The target is a FimV family protein from Comamonas.

Target sequence, possibly a single domain of the protein: MHRWKLSALAAAAFVSVALAPTDAAALALGPIRIQSALGENLRAEIAIPQITAAEMNSLSVQIAAPEVFRAQGMDYSSAARSVQVSLQRNPDGTASLRLSSNTPINEPFVDLVIDSQWSTGNLVRTYTLLLDPPASQRRTAPAPT

Starting minibinder: PPFFEDEEDARPYFRYPEFRRLYRDYRRRFRYYRRYIGPGERRRFRRRFYRALSDEFYQRYLQ

Co-folded model of the target and the binder:
């Protein structure tokens, strides 16, 4: 994509970053599984396969503010405004995020930006979802083109 | 996270069977929606298609 940009950043050499330990591997948002189709209220889950008890106890997650969507180059849609995020604690010590909306999603693409914070860090993660066609359409042959 | 916005960005991955399987699934959905896209929105729709595809490919195979 941009060998020039990488070269400029490499030339700036960030030795201070190499000296500081990072905890980026402590908590990460995993794959999203979409359970709903176009025309339904959104239902989706995001895995959090690696989370400590301290992180789980301090974790706050939400859909990011509109300015964060714009910073990521994404549209803050009415679909995104309708989505709520909740933390689920699994018995095996892992966690997941349950995403749901209170209105049907009538757009085939949904951009989501998840903003999360915990005691030792924070994370912004983007997802671009392509919803399945409505169930009533799965027996329909493609329209002639 | 890596980000495909067009076919050029995705081209190196077409040699992998797992990517081609995922691409076929996305193409079926894309074809369904494409017939409702006006000429002025085609580029934006294609960009979002590749974004969605790259997000799922990265999630499944590159983490």
């Amino acid at each position: 994509m941009h060998r020039w940009k990488l070269s400029a950043l490499a030339a700036a050499a960030f030795v201070s970053v190499a000296l500081a330990p990072t905890d980026a591997a402590a908590l990460a948002l995993g794959p999203i599984r979409i359970q709903s189709a176009l025309g339904e209220n959104l239902r989706a889950e995001i895995a959090i396969p690696q989370i400590t008890a301290a992180e789980m106890n301090s974790l706050s997650v939400q859909i990011a503010a509109p300015e964060v969507f714009r910073a990521q180059g994404m549209d803050y849609s009415s679909a995104a405004r309708s989505v709520q995020v909740s933390l689920q604690r699994n018995p095996d010590g892992t966690a997941s995020l349950r995403l749901s909306s209170n209105t049907p999603i009538n757009e085939p693409f949904v951009d989501l930006v998840i903003d999360s914070q915990w005691s030792t860090g924070n994370l912004v993660r983007t997802y671009t979802l392509l919803l399945d066609p409505p169930a009533s359409q799965r027996r329909t042959a493609p329209a002639p083109t | 996270p890596p980000f495909f916005e067009d076919e050029e960005d995705a081209r190196p991955y077409f040699r992998y069977p797992e990517f081609r399987r995922l691409y076929r699934d996305y193409r079926r959905r894309f074809r369904y929606y494409r017939r409702y896209i006006g000429p002025g929105e085609r580029r934006r729709f294609r960009r979002r298609f590749y974004r969605a595809l790259s997000d799922e490919f990265y999630q499944r195979y590159l983490q």

All structures here are computed, not measured, and so is every verdict on whether a substitution strengthens binding, weakens it or leaves it alone.

The first mutant of the binder combines F3L and F49K, and computed binding goes down. In the starting design, loop residue F3 only grazes the target's M74, and F49 in helix 3 lies lightly against the target's F109. The mutant has no reliably modelled pose. Putting a charged lysine beside a phenyl ring is a plausible cause, but the two substitutions cannot be separated. The starting design is kept.

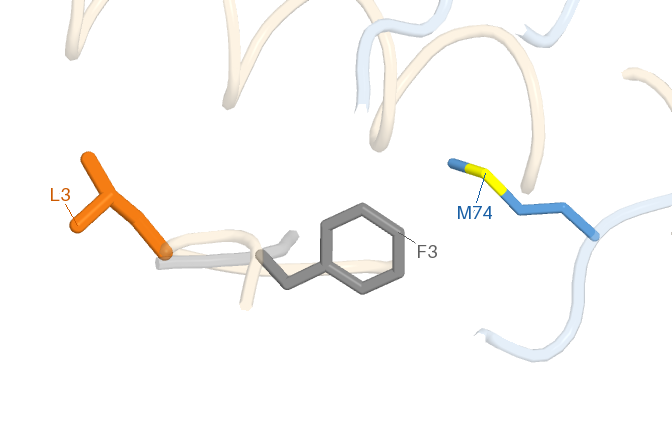
F3L near the target's M74, with the mutant laid onto the earlier pose, the old side chain in gray, the new one in orange and target residues in blue. These views use one predicted model apiece and draw its polar contacts as dashes; the description keeps to bonds found in a majority of the models.

With Y26H and R47K, computed binding stays about level. In helix 2, histidine rests on the target's L130 as tyrosine did, which suggests that a smaller ring can cover this leucine. In helix 3, R47 gives up only a faint contact with the target's G73. The pose shifts, bringing binder Y32 onto target P134 and letting binder Q59 hydrogen-bond to the backbone of target I32. These additions bring no clear benefit, and neither substitution is retained.

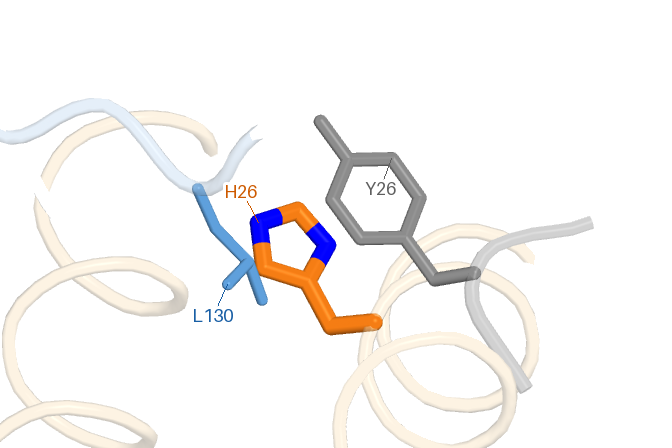
Y26H beside the target's L130.

The mutant carrying F30Y and D55S is expected to be a stronger binder. F30 in helix 2 has no steady partner, whereas tyrosine just reaches the target's L130. In helix 3, D55 lies against the target's Y127, and the smaller serine brushes the strand from T126 to T128. Binder Y32 also gains contact with target P134. Removing a carboxylate from beside an uncharged stretch of strand may lower the cost of shedding water, though either substitution could be responsible. This becomes the best design so far.

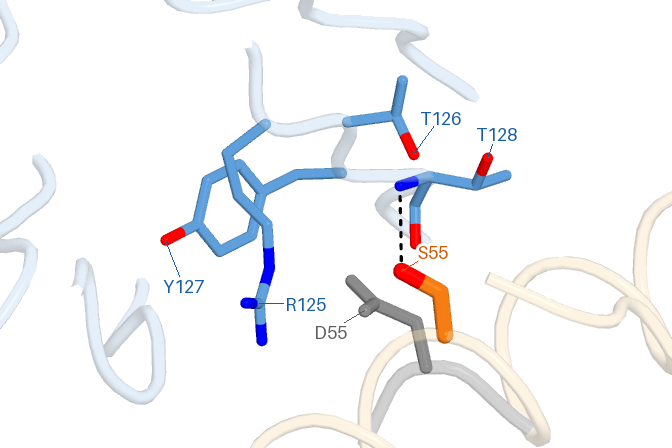
D55S alongside target residues R125, T126, Y127 and T128.

P1L together with Y33E sends computed binding sharply down. The binder's N-terminal P1 has only a glancing contact with the target's T126. Y33 in helix 2 does much more, fitting against the target's L38, P108 and L130 while hydrogen-bonding to the backbone of L131 and D132. Glutamate offers neither the ring nor the hydroxyl donor, and would bring negative charge to a hydrophobic patch near an aspartate. No dependable pose is found, probably because Y33 is lost, and the pair is discarded.

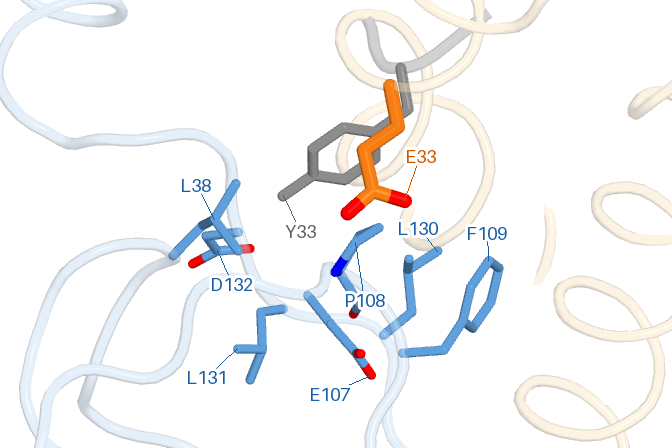
Y33E, with the mutant laid onto the earlier pose, among target residues including L38, P108, L130, L131 and D132.

A mutant with F45K and R60E is predicted to be a much weaker binder. Both positions are in helix 3, where F45 covers the target's P108 and F109 and R60 has no lasting contact. Proline and phenylalanine rings make good partners for an aromatic side chain and poor surroundings for a charged amine. F45K is therefore the likelier reason that the complex can no longer be modelled with confidence. The best design so far is unchanged.

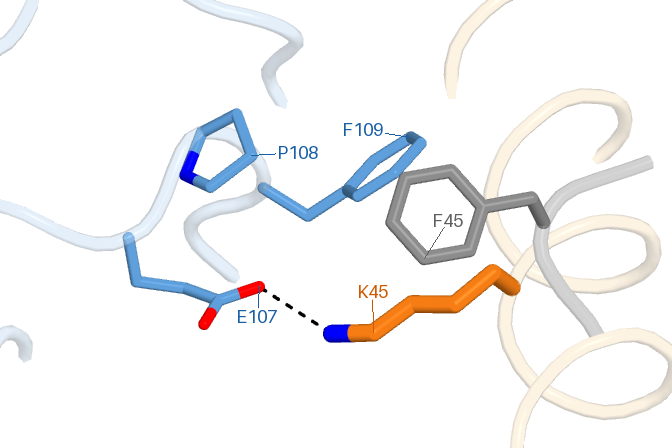
F45K next to the target's E107, P108 and F109.

Computed binding goes down with R48E and R60Y. R48 in helix 3 uses both parts of its side chain, lying on the target's F109 and forming a salt bridge with the target's D111. Glutamate keeps the F109 contact but loses the bridge, and presumably repels D111. In the shifted pose, the new Y60 reaches the target's P31, which appears not to make up the difference. Both substitutions are dropped.

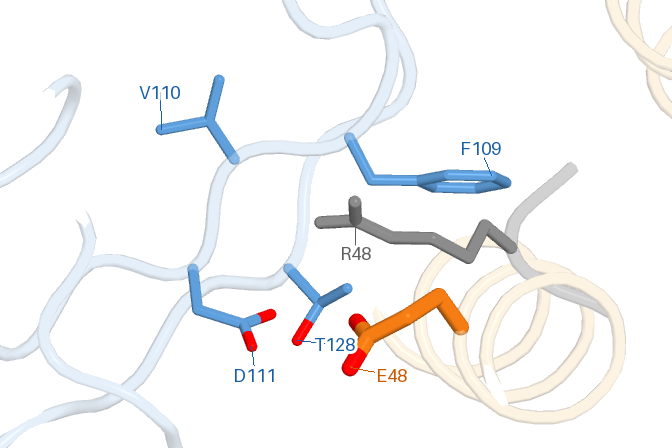
R48E with the target's F109, V110, D111 and T128.

Y30N, made alone, is expected to give a far weaker binder. Y30 only skims the target's L130, so its direct contact hardly explains why the mutant has no credible pose. Both phenylalanine and tyrosine support a modelled complex, so a large ring here may help hold the binder's helices together, while asparagine is small, polar and a poor helix former. Tyrosine stays.

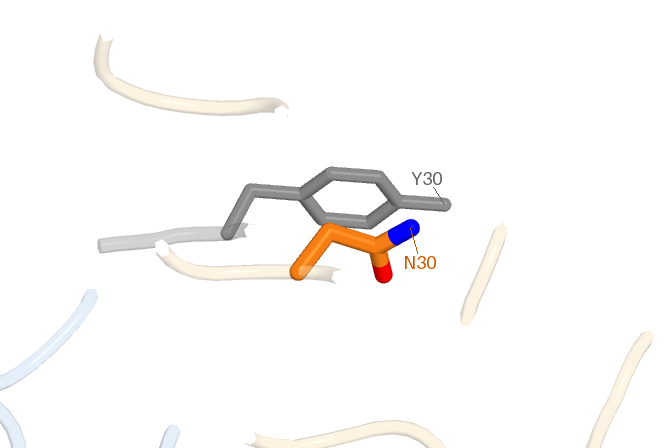
Y30N, with no target residue near enough to be drawn.

When F45L is paired with R48Y, computed binding falls steeply. The original side chains share the target's F109, with binder F45 also covering P108 and binder R48 pairing with D111. Leucine remains hydrophobic but lacks a flat face, and tyrosine cannot form a salt bridge. The mutant cannot be placed on the target with any certainty. Either loss might suffice, and neither substitution goes forward.

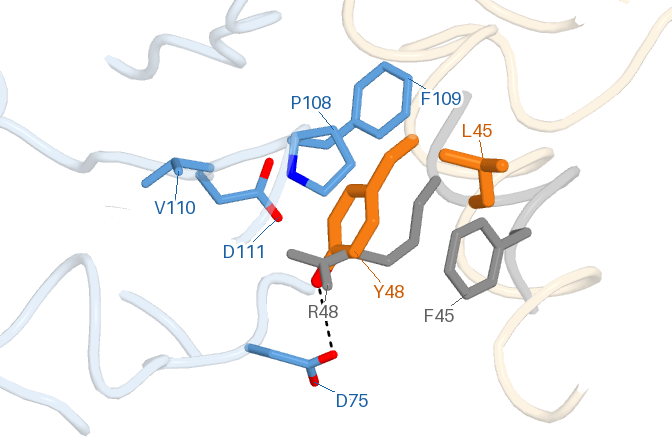
R48Y and F45L near the target's D75, P108, F109, V110 and D111.

The single substitution R51Q is expected to make a much stronger binder. R51 in helix 3 has only slight contacts with the target's G73 and T128, and glutamine keeps the one with T128. Elsewhere, binder Q63 gains a hydrogen bond to target R125. The contacts say little about why the effect is so large. One reading is that arginine holds a charge at the interface without an acidic partner, whereas glutamine is neutral and suits a helix. This mutant is now the best design so far.

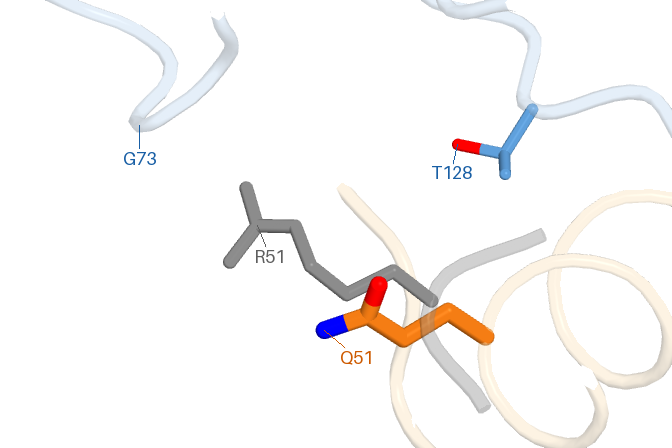
R51Q near the target's G73 and T128.

Computed binding drops a long way with Y26F and Q51N. F26 still sits on the target's L130, and N51 grazes the target's T128 much as glutamine does, although the pose moves. These contacts do not account for the result. The missing hydroxyl at binder position 26 may matter, as may the shorter reach and lower helix propensity of asparagine. The pair is set aside.

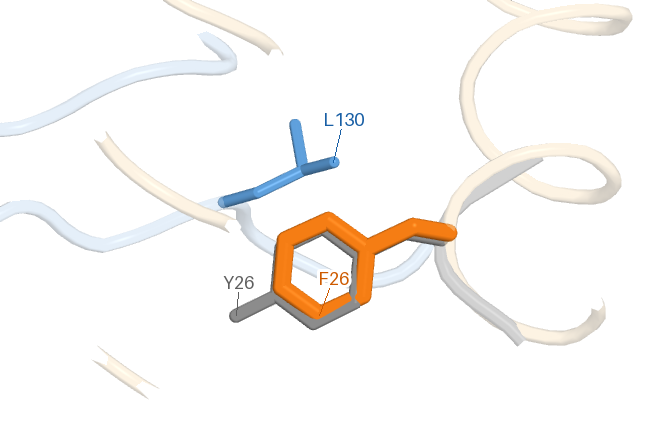
Y26F beside the target's L130, with the earlier binder laid onto the new pose.

Q51N appears again, this time with F49W, and the mutant is expected to be a weaker binder. Binder F49 lightly touches the target's F109 and L130, while tryptophan presses more fully on F109 alone in an altered pose. N51 again just meets the target's T128. Its presence in both mutants casts suspicion on asparagine without isolating it, and suggests that neutrality alone is not enough there. F49 and Q51 remain.

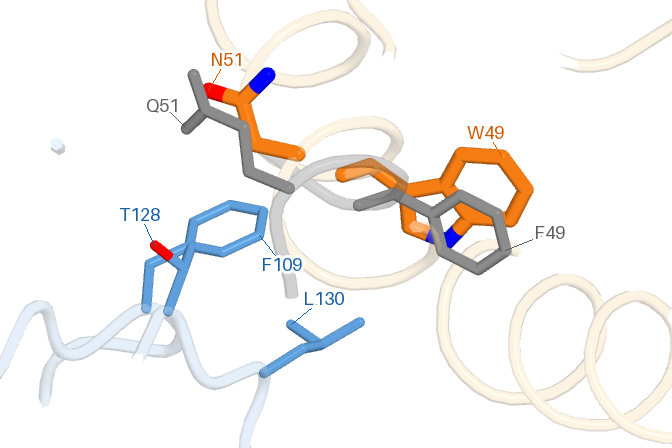
F49W and Q51N with the target's F109, T128 and L130.

R29P with F45W brings a large fall in computed binding. R29 in helix 2 hydrogen-bonds to the backbone of the target's L130, forms a salt bridge with D132 and lies along L130, D132 and P133. Proline touches L130 and L131 but makes neither polar interaction, and is likely to distort the helix. W45 keeps the target's F109 but leaves P108.

As the binder shifts, its Y33 loses L130 and the hydrogen bond to the D132 backbone, and its A52 loses F109. New salt bridges join binder R28 to target D132 and binder E56 to target R125, and binder Y30 meets F109. These seem a poor exchange for the original arrangement, and the mutant is not kept.

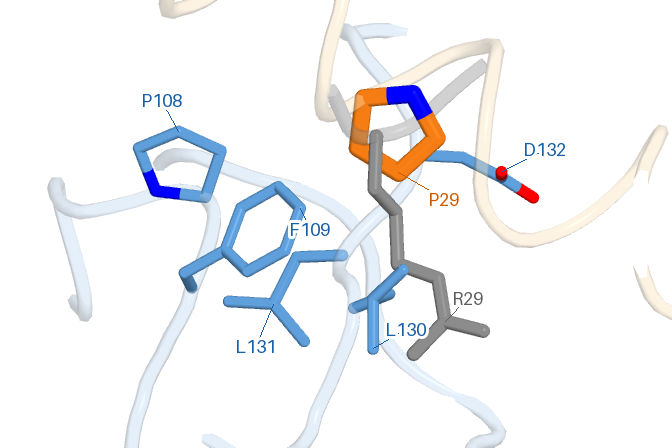
R29P near the target's P108, F109, L130, L131 and D132, with the earlier binder laid onto the new pose.

With P2L and Q59N, computed binding goes up. Binder position 2, in a loop, has no steady target contact in either form. Q59 in helix 3 touches the target's P31 and Y127 and hydrogen-bonds to the backbone of I32. In a shifted pose, the shorter asparagine keeps Y127 and bonds instead to R125 and the backbone of T126. Its amide may fit this strand better, although P2L could contribute indirectly. Both join the best design so far.

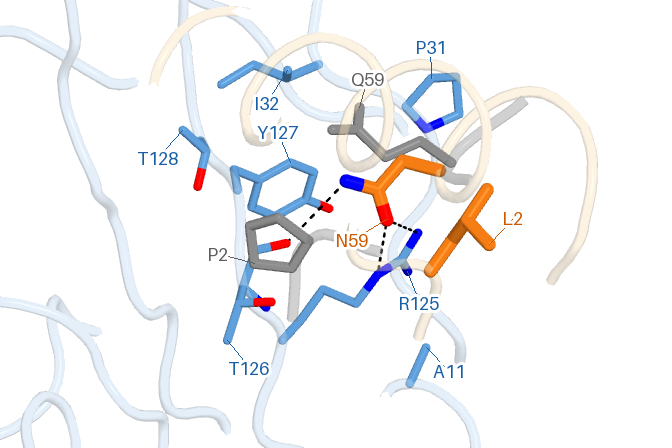
Q59N and P2L, with target residues including P31, I32, R125, T126 and Y127.

The E5M and D9S mutant is expected to be a weaker binder. Neither position 5, in the binder's opening loop, nor position 9, in helix 1, engages the target steadily before or after, so the contacts give no explanation. Removing these acids from an arginine-rich binder might upset its charge balance or fold. E5 and D9 are retained.

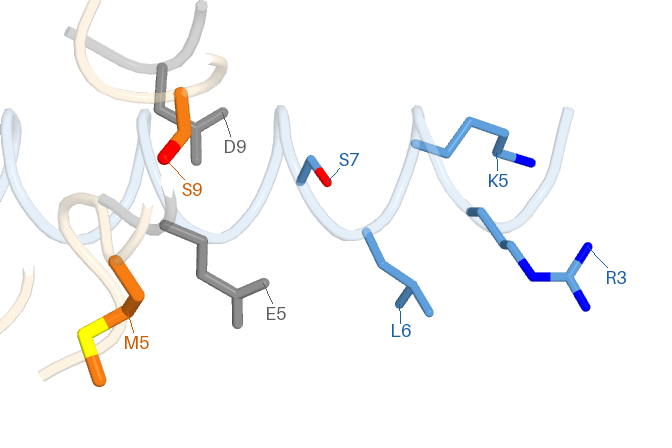
E5M and D9S with the target's R3, K5, L6 and S7.

F3V and R27E together raise computed binding. Loop position 3 and helix 2 position 27 of the binder have no persistent target contact with either the old or the new side chains. The effect is presumably indirect, perhaps from easing repulsion among the arginines of helix 2, but it cannot be assigned to one substitution. The mutant takes over as the best design so far.

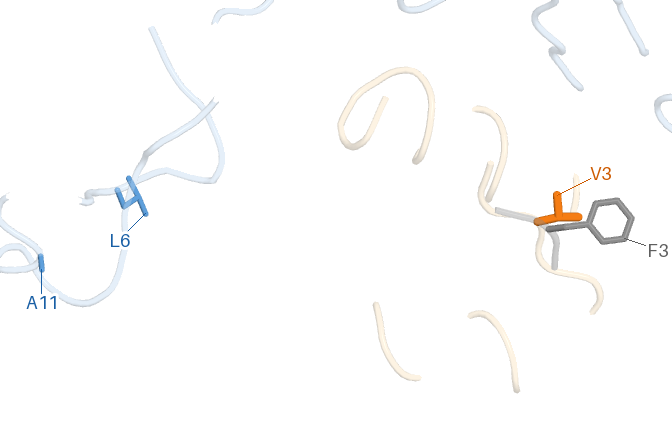
F3V near the target's L6 and A11.

S54A leaves computed binding essentially unchanged. Neither serine nor alanine at this helix 3 position holds a contact with the target, and a new contact between binder Y36 and target A141 makes no evident difference. The substitution is not carried forward.

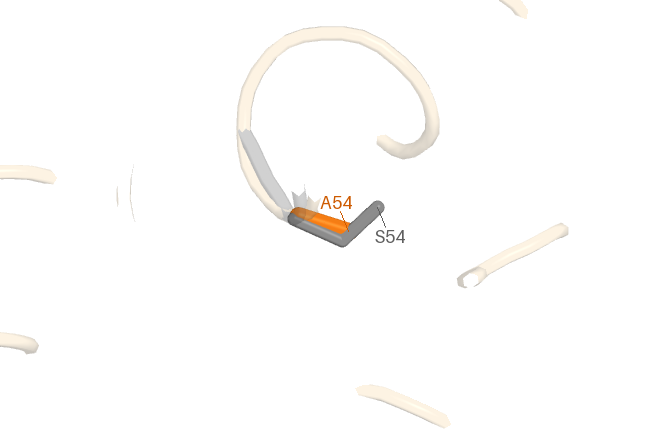
S54A, with no target residue within drawing range.

A much weaker binder is expected from R29Y and Y32T, both in helix 2. Y29 still touches the target's L130 and hydrogen-bonds to D132, but the salt bridge, the bond to the L130 backbone and the P133 contact are gone. Binder Y32 spans the target's P133, P134 and Q137, whereas threonine reaches only P133. The pose shifts, adding contacts from binder Y33 to target D132 and binder Y36 to target Q137, apparently without replacing the lost charge pairing and ring surface. R29 and Y32 stay.

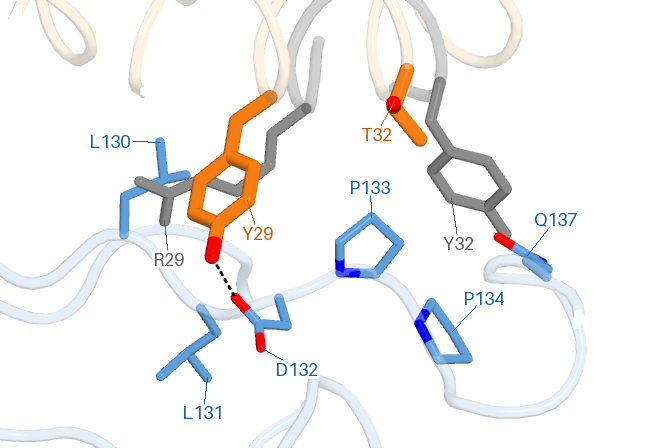
R29Y and Y32T along target residues L130 to P134 and Q137.

Computed binding goes down heavily with F45V and Q63E, and no trustworthy pose emerges. Valine is short, branched and unlikely to cover the target's P108 and F109 as F45 does. The binder's terminal Q63 only brushes the target's L29, G30, P31 and R125. Suspicion falls mainly on F45V, since every mutant that replaces F45 fares much worse in the predictions, though always with a second substitution. This pair is also dropped.

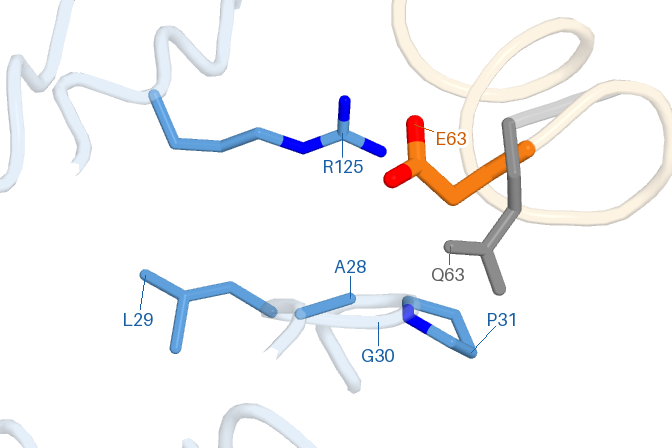
Q63E near the target's L29, G30, P31 and R125, with the mutant laid onto the earlier pose.

The best design overall carries P2L, F3V, R27E, F30Y, R51Q, D55S and Q59N. It is expected to be a far stronger binder than the starting design, and its interface is modelled with confidence.

Final sequence: PLVFEDEEDARPYFRYPEFRRLYRDYERRYRYYRRYIGPGERRRFRRRFYQALSSEFYNRYLQ

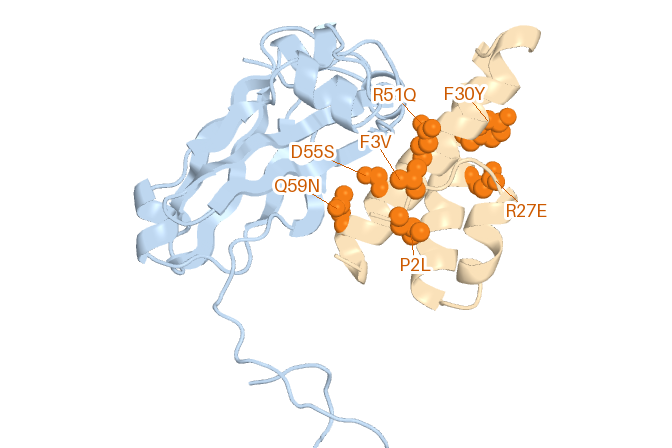
The whole final complex, with the target in pale blue, the binder in pale orange and side chains that differ from the start as orange spheres.

On this target, the predictions favor a binder that covers the hydrophobic surface around P108, F109 and L130 with rings and meets the neighbouring aspartates with arginines. In binder helix 2, Y26 rests on L130, Y32 covers P133 and P134, and Y33 combines hydrophobic contact with hydrogen bonds to the target backbone. R29 pairs with D132 and binds the L130 backbone, and position 30 calls for an aromatic residue despite its slight contact. In helix 3, the favored residues are phenylalanine at 45, over P108 and F109, and arginine at 48, opposite D111.

Along the target strand from R125 to T128, the predictions prefer neutral, mostly compact binder side chains. Q51 and A52 lie by T128, S55 hydrogen-bonds to its backbone, and N59 bonds to R125 while resting on Y127. They argue against charges in place of the interface rings, an acid facing D111, proline within helix 2, asparagine at 30, and arginine or probably asparagine at 51. Most of these preferences are inferred from paired substitutions, so those at binder positions 30 and 51, where single substitutions have large computed effects, are the most directly supported.